User: What surface of the target, an acyl carrier protein from Bacteroidota, does this antibody Fv cover?
Target: MKENEKYSQLKNIVAAYLPEDIKVDSITENSDFTGELNINSANLVDIVLDLEDAFDIRLENEDMDRMKTVGDALRIINAKLVE
Starting antibody: VH: QVQLVESGGGVVQPGRSLRLSCAASGFTLSDYFIHWVRQAPGKGLEWVALIASSGRHTYYADSVKGRFTISRDNSKNTVYLQVNTLRAEDTALYYCARLGVLYGDKILDDDTYWGQGTLVTVSS VL: QSVLTQPPSVSAAPGQMVTISCSGSSSNSGLRGLSWYQHLPGTAPKLLIYDINKRPSGIPDRFSGSKSGTSVTLGITGLQTGDEADYYCGTALGFGSIYVFGGGTKLTVL

Here is the predicted structure of the unmutated complex.
């Protein structure tokens, strides 16, 4: 899967949890899930579960501690896919 | 005022089914994970099932897998537990609860709420 | 699968102090975010302590939590007859996964 395809799929997953006043087109790799995208704690866990399913990967608590931005998520996904 | 109210309990024969409901008020249910926890007479608390805020992810205790199904209807602000193929050991007071969510090494919710419980008695 | 072990009962006189232990496996992740619940007869369970040692608003500071190794402890000082209840530890075993409770501890205030 190409990098552009992974990023697009990641954005589509995140988009399902955005408040109505935040558009998916405004998402960048620097976008903070809780601070900028206003995603609540439960939905953040839901996003992690959706990412595991979509990319067929397993995320650990250590990965979740490091996952603050959309770019962090993409880097973690890439690392898990190499395994 | 945050409230969770369970209903649907009753006395049933073994092998029968019930549908338990958990009605939420004072908060938007679709923003939260909801658990079912039960307490059999003279026993401690036993976790039963969990449904994610999206409804796409569900988890069950081994003792109820394949017999119980958790679901949610956000238009009614309600979570359900379908309890099928009931056994005597399923006799318990069933609570729904909003418990803390673990993300990494921290809890992401310090506000927990429990309903009053609904009693299920499985008796011939 | 993981079992949280609590003593079945503890007792002390009014005004005294008591501790209740909750022990897990040797894994540190099994005790992350551990909470304590008070279950008074005829009421729903009530959160006393979350995330090992944090008190929700409205819980008096005579309730405390601490961790040492694979064991977590609830401390109750200045015991009152109204503290007579069952006490449970509980934790999630991973993100979005099963939750587990200890077996419960009955506190008697004599």
């Amino acid at each position: 899967m190409k990098e552009n395809e992974k990023y697009s799929q990641l954005k589509n997953i995140v988009a399902a949890y955005l408040p109505e006043d935040i558009k998916v087109d405004s998402i960048t790799e620097n976008s903070d899930f809780t601070g900028e995208l206003n995603i609540n704690s439960a939905n953040l866990v839901d996003i992690v579960l959706d990412l595991e399913d979509a990319f067929d990967i397993r995320l650990e608590n250590e990965d979740m501690d490091r996952m603050k931005t959309v770019g962090d998520a993409l880097r973690i996904i890439n690392a898990k896919l190499v395994e | 005022q945050v409230q969770l109210v369970e209903s649907g309990g009753g006395v049933v024969q073994p092998g029968r089914s019930l549908r338990l409901s958990c009605a939420a008020s004072g908060f938007t249910l679709s923003d939260y994970f909801i658990h079912w926890v039960r307490q059999a007479p003279g026993k401690g608390l036993e976790w039963v099932a969990l449904i994610a805020s999206s409804g796409r992810h569900t988890y069950y205790a081994d003792s109820v897998k394949g017999r119980f199904t958790i679901s949610r209807d956000n238009s009614k602000n309600t979570v359900y537990l379908q309890v099928n193929t009931l056994r005597a050991e399923d006799t318990a007071l069933y609570y729904c609860a909003r418990l803390g969510v673990l993300y990494g090494d921290k809890i992401l919710d310090d506000d927990t709420y429990w309903g009053q419980g609904t009693l299920v008695t499985v008796s011939s | 699968q993981s079992v949280l072990t609590q003593p079945p009962s503890v007792s002390a006189a009014p005004g005294q102090m008591v501790t209740i232990s909750c022990s897990g496996s040797s894994s540190n992740s099994g005790l992350r975010g551990l909470s304590w619940y008070q279950h008074l007869p005829g009421t729903a369970p009530k959160l006393l302590i979350y995330d090992i040692n944090k008190r929700p608003s409205g819980i008096p500071d005579r309730f405390s939590g601490s961790k040492s190794g694979t064991s977590v402890t609830l401390g109750i000082t200045g015991l009152q007859t109204g503290d007579e209840a069952d006490y449970y530890c509980g934790t999630a075993l991973g993100f979005g996964s099963i939750y587990v409770f200890g077996g419960g501890t009955k506190l008697t205030v004599l």

Model: It covers a mostly helical face. Val45, Val48, Leu49 and Met64 form a hydrophobic patch, bordered by polar Asn40 and Asn43 and acidic Asp46, Asp50 and Asp65. All structures and outcomes here are computed predictions, untested by experiment. H: and L: mark the antibody's heavy and light chains, each numbered sequentially, and unprefixed residues belong to the target.

User: What does H:I34M + H:S53T + H:D105G + H:L108Y do?

Model: Predicted binding is stronger, so this variant becomes the baseline. H:Thr53 keeps serine's hydrogen bonds to Asn43 and Asp46 while adding packing against Ala42 and Asn43. H:Gly105 removes a negative charge near Asp65, plausibly easing repulsion. H:Tyr108 meets Ser41 as leucine did, and H:Met34 makes no lasting contact.

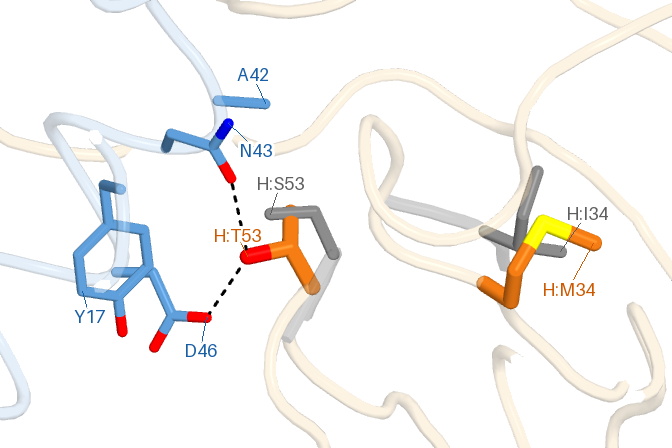
H:S53T and H:I34M near Ala42, Asn43 and Asp46, with old side chains gray, new ones orange and target residues blue. Dashes in these pictures mark polar contacts in a single prediction; the text follows the consensus of the predictions, so the two can differ.

User: And H:Y103W + H:Y108L + L:F95I + L:G96R?

Model: These swaps are predicted to strengthen binding and are carried forward. The larger H:Trp103 ring extends beyond Val45 and Met64 to Leu44, Val48 and Met67. L:Phe95 had lost steady contact in the baseline, whereas L:Ile95 lies against Leu49, Met64 and the stretch from Leu59 to Asn61. L:Arg96 forms a salt bridge with Glu52, though it also nears Arg58. Fuller hydrophobic coverage may explain the gain.

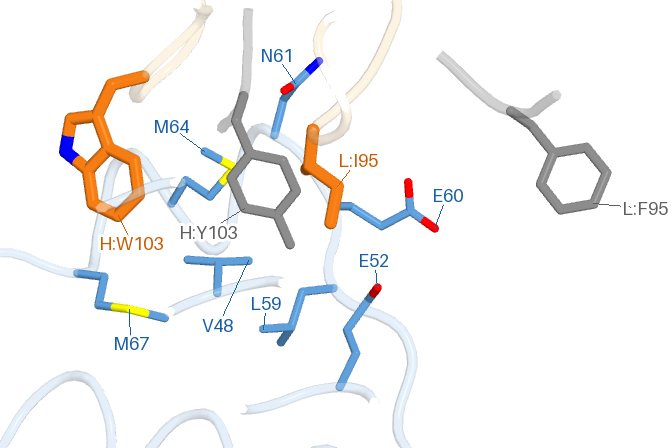
L:F95I and H:Y103W near Val48, Leu59 and Met64, with the old binder laid onto the new pose.

User: How about H:F33G + H:R56Y + H:Y59W + H:V101L?

Model: Predicted binding is far weaker, and no reliable pose emerges. In the baseline, H:Phe33 and H:Val101 both cover Ala42 and Val45, while H:Arg56 bonds to Tyr17 and pairs with Asp50. Stripping away a ring and a complementary charge is a plausible cause.

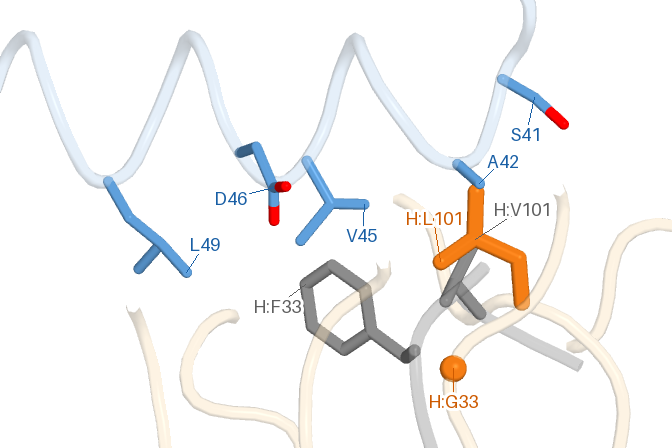
H:V101L and H:F33G near Ala42 and Val45.

User: What happens with H:F33W + H:T53S + H:S54N + L:I95F?

Model: This is expected to be a much weaker binder. H:Trp33 adds hydrogen bonds to Ala42 and Asp46, but H:Ser53 loses Ala42 and Asn43, and H:Asn54 trades Asp46 for Tyr17. L:Phe95 touches Val48 instead of Leu49. New bonds elsewhere seem not to offset the loosened grip of this heavy-chain loop, CDR-H2.

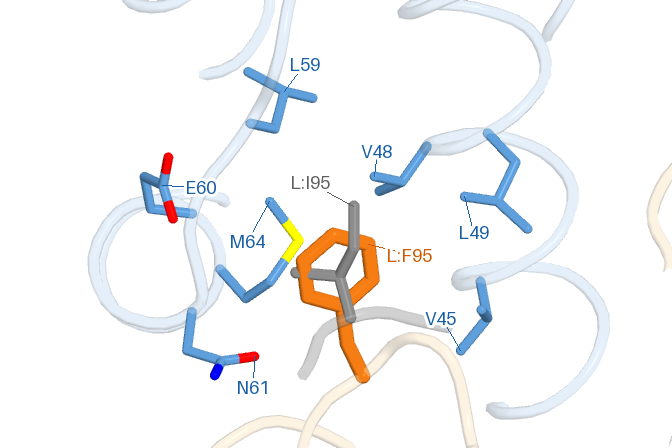
L:I95F near Val48, Leu49 and Met64.

User: What about H:Y32F + H:S54K + H:G100P + H:D109S?

Model: Predicted binding is stronger, making this the new baseline. H:Lys54 gives up serine's side-chain bond to Asp46 but keeps the backbone one, rests against Tyr17 and bonds to Asn43. H:Asp31 also reaches Asn43. The other swaps make little or no contact, although proline may stiffen CDR-H3, and a more positive antibody may suit this acidic surface.

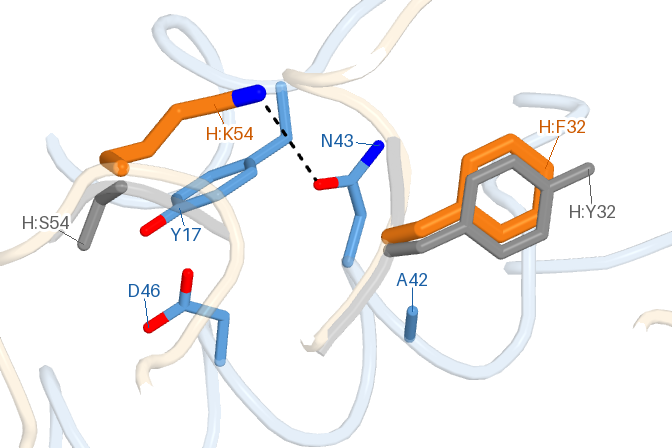
H:S54K and H:Y32F near Tyr17, Asn43 and Asp46.

User: How does H:S30N + H:T53I + H:K54F + H:L102F fare?

Model: It is predicted to weaken binding greatly. H:Ile53 and H:Phe54 both touch Tyr17, but the hydrogen bonds from these positions to Asn43 and Asp46 vanish, as do those of H:Asp31. Greasy side chains probably leave this polar edge unsatisfied.

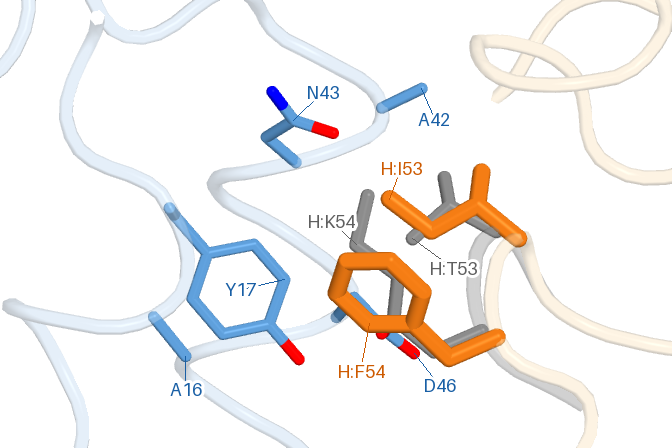
H:T53I and H:K54F near Tyr17, Asn43 and Asp46.

User: And H:D31T + H:T53Y + H:W103F + L:G94T?

Model: Predicted binding drops sharply, with no dependable placement of the antibody. Tyrosine may be too bulky for the niche H:Thr53 occupies beside Asn43 and Asp46, and phenylalanine offers less surface than H:Trp103. Without a pose, these remain guesses.

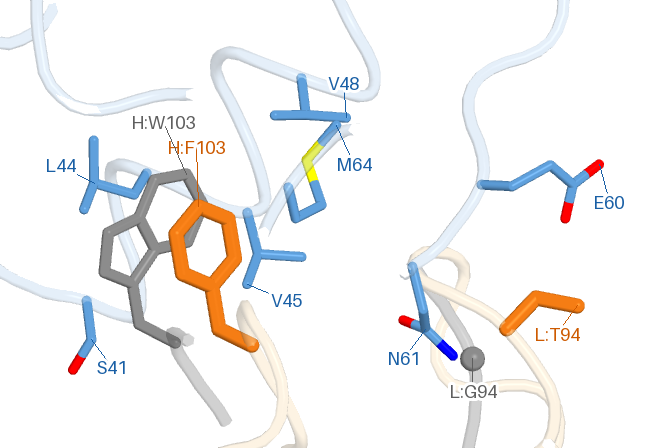
H:W103F and L:G94T near Leu44, Val45, Asn61 and Met64.

User: What comes of H:D31R + H:T53D + H:L102N + H:L108V?

Model: A far weaker binder is expected. H:Asp53 still bonds to Asn43, but sets a negative charge beside Asp46 where threonine offered hydrogen bonds, which probably costs. H:Arg31 keeps only the backbone bond to Asn40, and the salt bridge from L:Arg32 to Asp65 disappears.

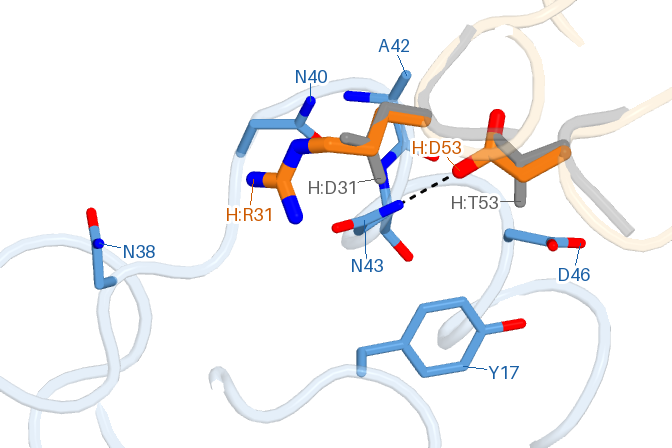
H:T53D and H:D31R near Asn40, Asn43 and Asp46.

User: What of H:V101I + H:G104I + L:G94F + L:I95F?

Model: Predicted binding is about unchanged, and the baseline stays. H:Ile104 gains Ser41, Leu44, Met64 and Met67, but H:Trp103 leaves Leu44, Val45 and Val48, and H:Ile101 loses Val45. L:Phe95 picks up Val48 while dropping Leu49 and Glu52. The gains and losses appear to cancel.

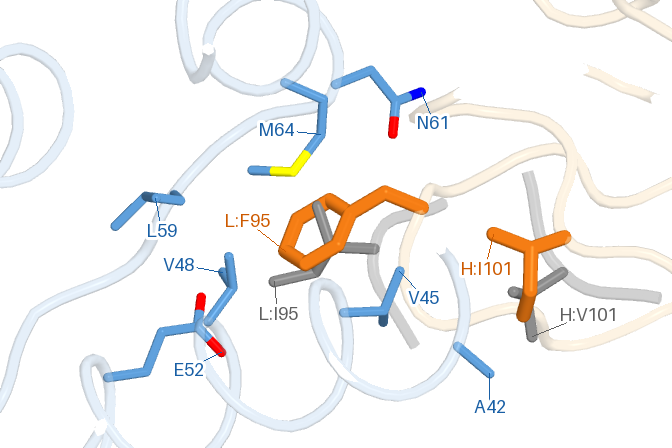
L:I95F and H:V101I near Val45, Val48 and Met64.

User: How about H:D31E + H:R56W + H:G104A + H:L108V?

Model: These swaps are predicted to weaken binding. H:Trp56 only grazes Tyr17 and Asp50, losing arginine's hydrogen bond and salt bridge, and the longer H:Glu31 misses Asn43. L:Arg32 also parts from Asp65. New packing by H:Ala104 against Met64 and Asp65 apparently cannot compensate.

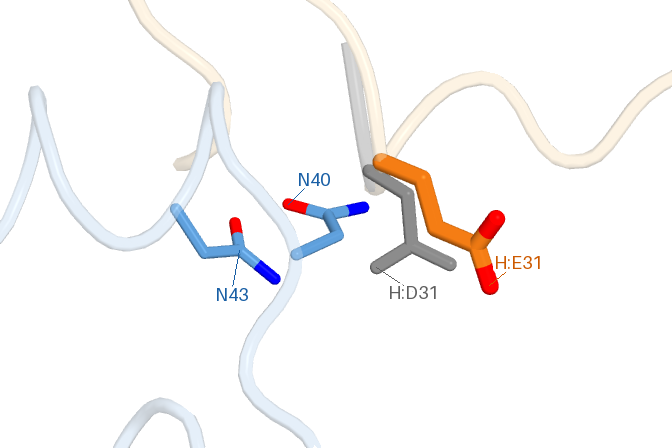
H:D31E near Asn40 and Asn43.

User: And H:V101I + H:G104N + H:L108I + L:G94F?

Model: Predicted binding is much weaker. H:Ile101 retains Ala42 but loses Ser41 and Val45, while L:Ile95 slips off Leu49 and Glu52. H:V101I and L:G94F also appeared in the variant that held level, where H:Ile104 may have compensated. Polar H:Asn104 only brushes that area.

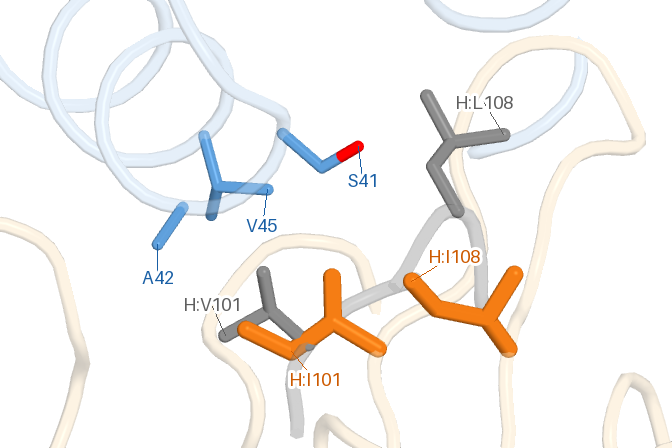
H:V101I and H:L108I near Ser41, Ala42 and Val45.

User: What does H:T53S + H:W103Y + L:G94T + L:I95F give?

Model: It is expected to be a weaker binder. H:Ser53 holds only Asn43, and H:Tyr103 gains a bond to the Met67 backbone but leaves Ser41, Val45 and Val48. L:Phe95 reaches Val48, yet H:Val101 also loses Val45, suggesting thinner coverage of the patch.

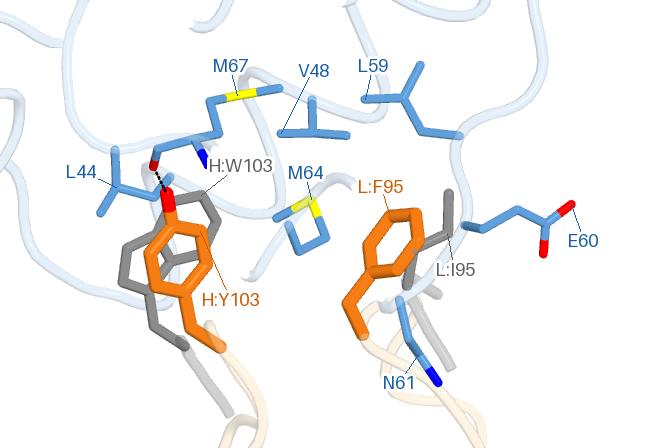
L:I95F and H:W103Y near Leu44, Val48 and Met64.

User: What about H:D31N + H:F33G + H:V101G + L:G94Y?

Model: Predicted binding falls a long way. The glycines remove the side chains that covered Ala42 and Val45, probably leaving a gap, and H:Trp103 loses Val45 too. H:Asn31 lacks aspartate's bond to Asn43, while L:Tyr94 merely skims Asn61.

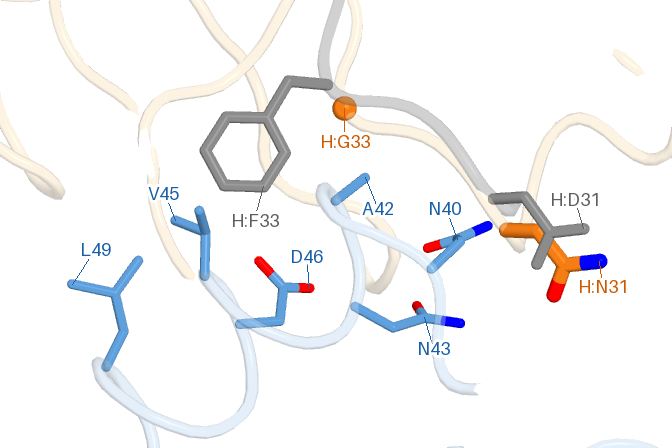
H:D31N and H:F33G near Ala42, Asn43 and Val45.

User: How does H:F33Y + L:R32D + L:I95V + L:S97A compare?

Model: Binding is predicted to be weaker. H:Tyr33 keeps the ring contacts and adds a bond to Asp46, but the charge reversal at L:Asp32 removes the salt bridge to Asp65. The shorter L:Val95 gains Val48 while losing Glu52 and Leu59. Either light-chain loss could contribute.

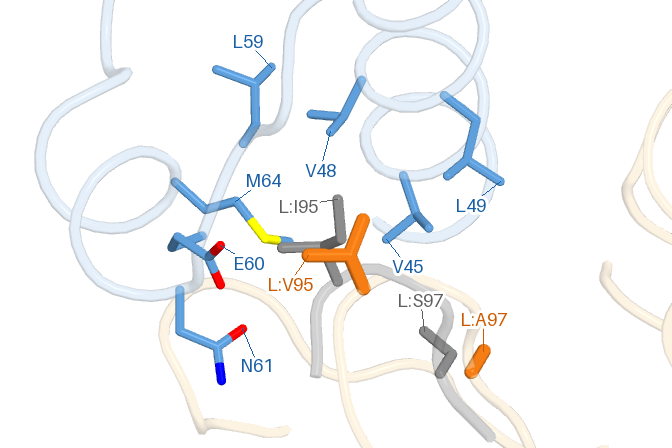
L:I95V and L:S97A near Val45, Val48, Leu49 and Leu59.

User: And H:A52S + H:T53S + H:W103Y + H:L108N?

Model: This combination is predicted to weaken binding. H:Ser52 gains a hydrogen bond to Asp46, H:Asn108 gains one to Ser41, and H:Ser53 keeps threonine's bonds. However, H:Ser53 loses the packing against Ala42 and Asn43, and H:Tyr103 misses Val45 and Val48. Extra polar contacts seem a poor substitute here.

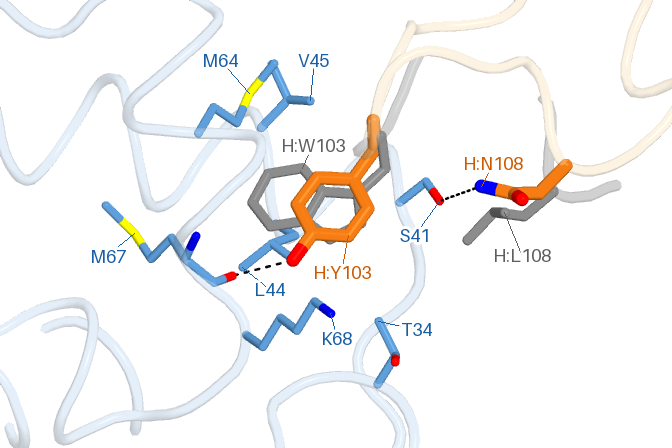
H:W103Y and H:L108N near Ser41, Val45 and Met64.

User: What happens with H:S30G + H:D31P + H:A52L + L:I95D?

Model: Predicted binding is far weaker, and the antibody shifts position. L:Asp95 pairs with Arg58 and abandons Leu49, Leu59 and Met64, as might be expected of a charge at a hydrophobic site. H:Leu52 presses against Asp46, H:Lys54 loses its backbone bond there, and H:Pro31 loses Asn43.

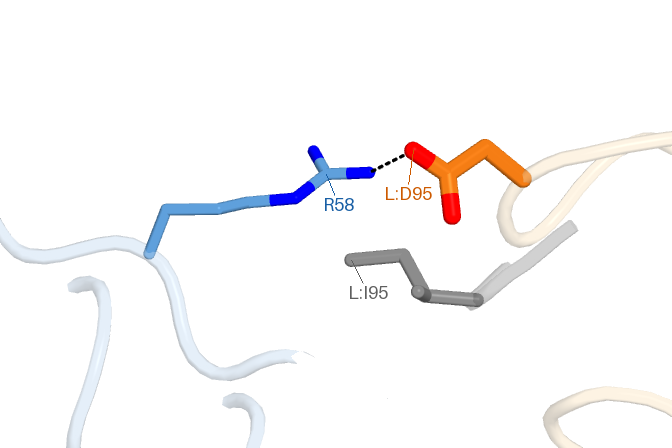
L:I95D and Arg58, with the old binder laid onto the new pose.

User: How about H:R56Y + H:Y59F + H:L102F + H:L108I?

Model: A weaker binder is expected. H:Tyr56 makes no lasting contact, forfeiting arginine's links to Tyr17 and Asp50, and H:Asp31 loses its hydrogen bonds. H:Phe59 settles against Leu49 and H:Ile108 against Ser41, but these gains apparently fall short.

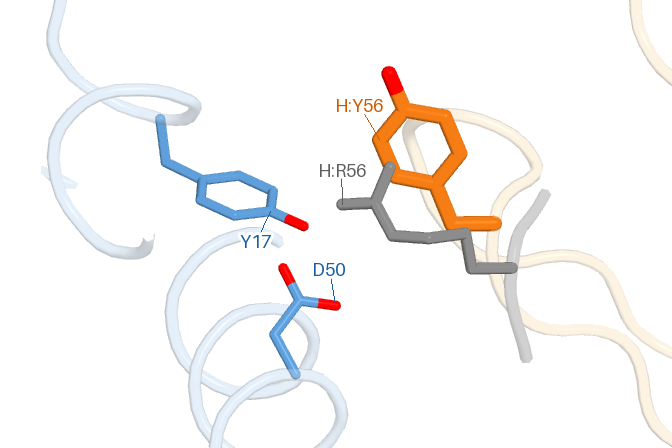
H:R56Y near Tyr17 and Asp50.

User: And H:M34I + H:T53S + H:W103Y + L:I95L?

Model: Predicted binding is much weaker. H:Ser53 loses threonine's packing and the backbone bond to Asp46, H:Tyr103 loses Ser41 and Val48, and L:Leu95 exchanges Leu49 and Glu52 for Val48. H:Ile34 has no steady contact. These modest changes do not fully explain so large a drop.

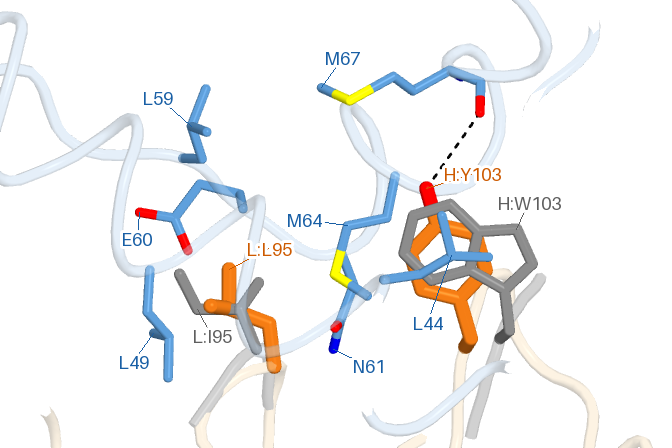
L:I95L and H:W103Y near Leu44, Leu49 and Met64.

User: Which design is best overall, and what does this target want?

Model: The best is the baseline reached with H:Y32F + H:S54K + H:G100P + H:D109S, which also carries H:I34M + H:S53T + H:Y103W + H:D105G + L:F95I + L:G96R. Its predicted binding is far stronger than the starting antibody's, with a confidently modelled interface.
Final sequence: VH: QVQLVESGGGVVQPGRSLRLSCAASGFTLSDFFMHWVRQAPGKGLEWVALIATKGRHTYYADSVKGRFTISRDNSKNTVYLQVNTLRAEDTALYYCARLPVLWGGKILSDDTYWGQGTLVTVSS VL: QSVLTQPPSVSAAPGQMVTISCSGSSSNSGLRGLSWYQHLPGTAPKLLIYDINKRPSGIPDRFSGSKSGTSVTLGITGLQTGDEADYYCGTALGIRSIYVFGGGTKLTVL

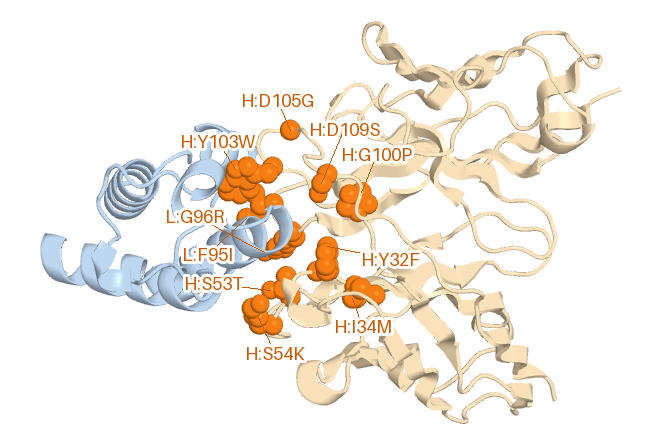
The whole final complex, with the target pale blue, the binder pale orange and side chains that differ from the start as orange spheres.

The swaps came in groups, so preferences at single positions are inferences. Over the hydrophobic patch, the predictions favor a large aromatic at H:Trp103, a ring at H:Phe33, a compact branched side chain at H:Val101 and a hydrophobic one at L:Ile95. Along the polar edge, they favor H:Thr53, which both packs and hydrogen-bonds, with H:Asp31 and H:Lys54 also engaging Asn43. The acidic rim appears to suit H:Arg56 and H:His57 at Asp50, and L:Arg32 at Asp65.

The predictions disfavor glycines that uncover Ala42 and Val45, bulky hydrophobic replacements for the hydrogen-bonding residues of CDR-H2, and negative charges beside Asp46, near Asp65 or on the hydrophobic patch.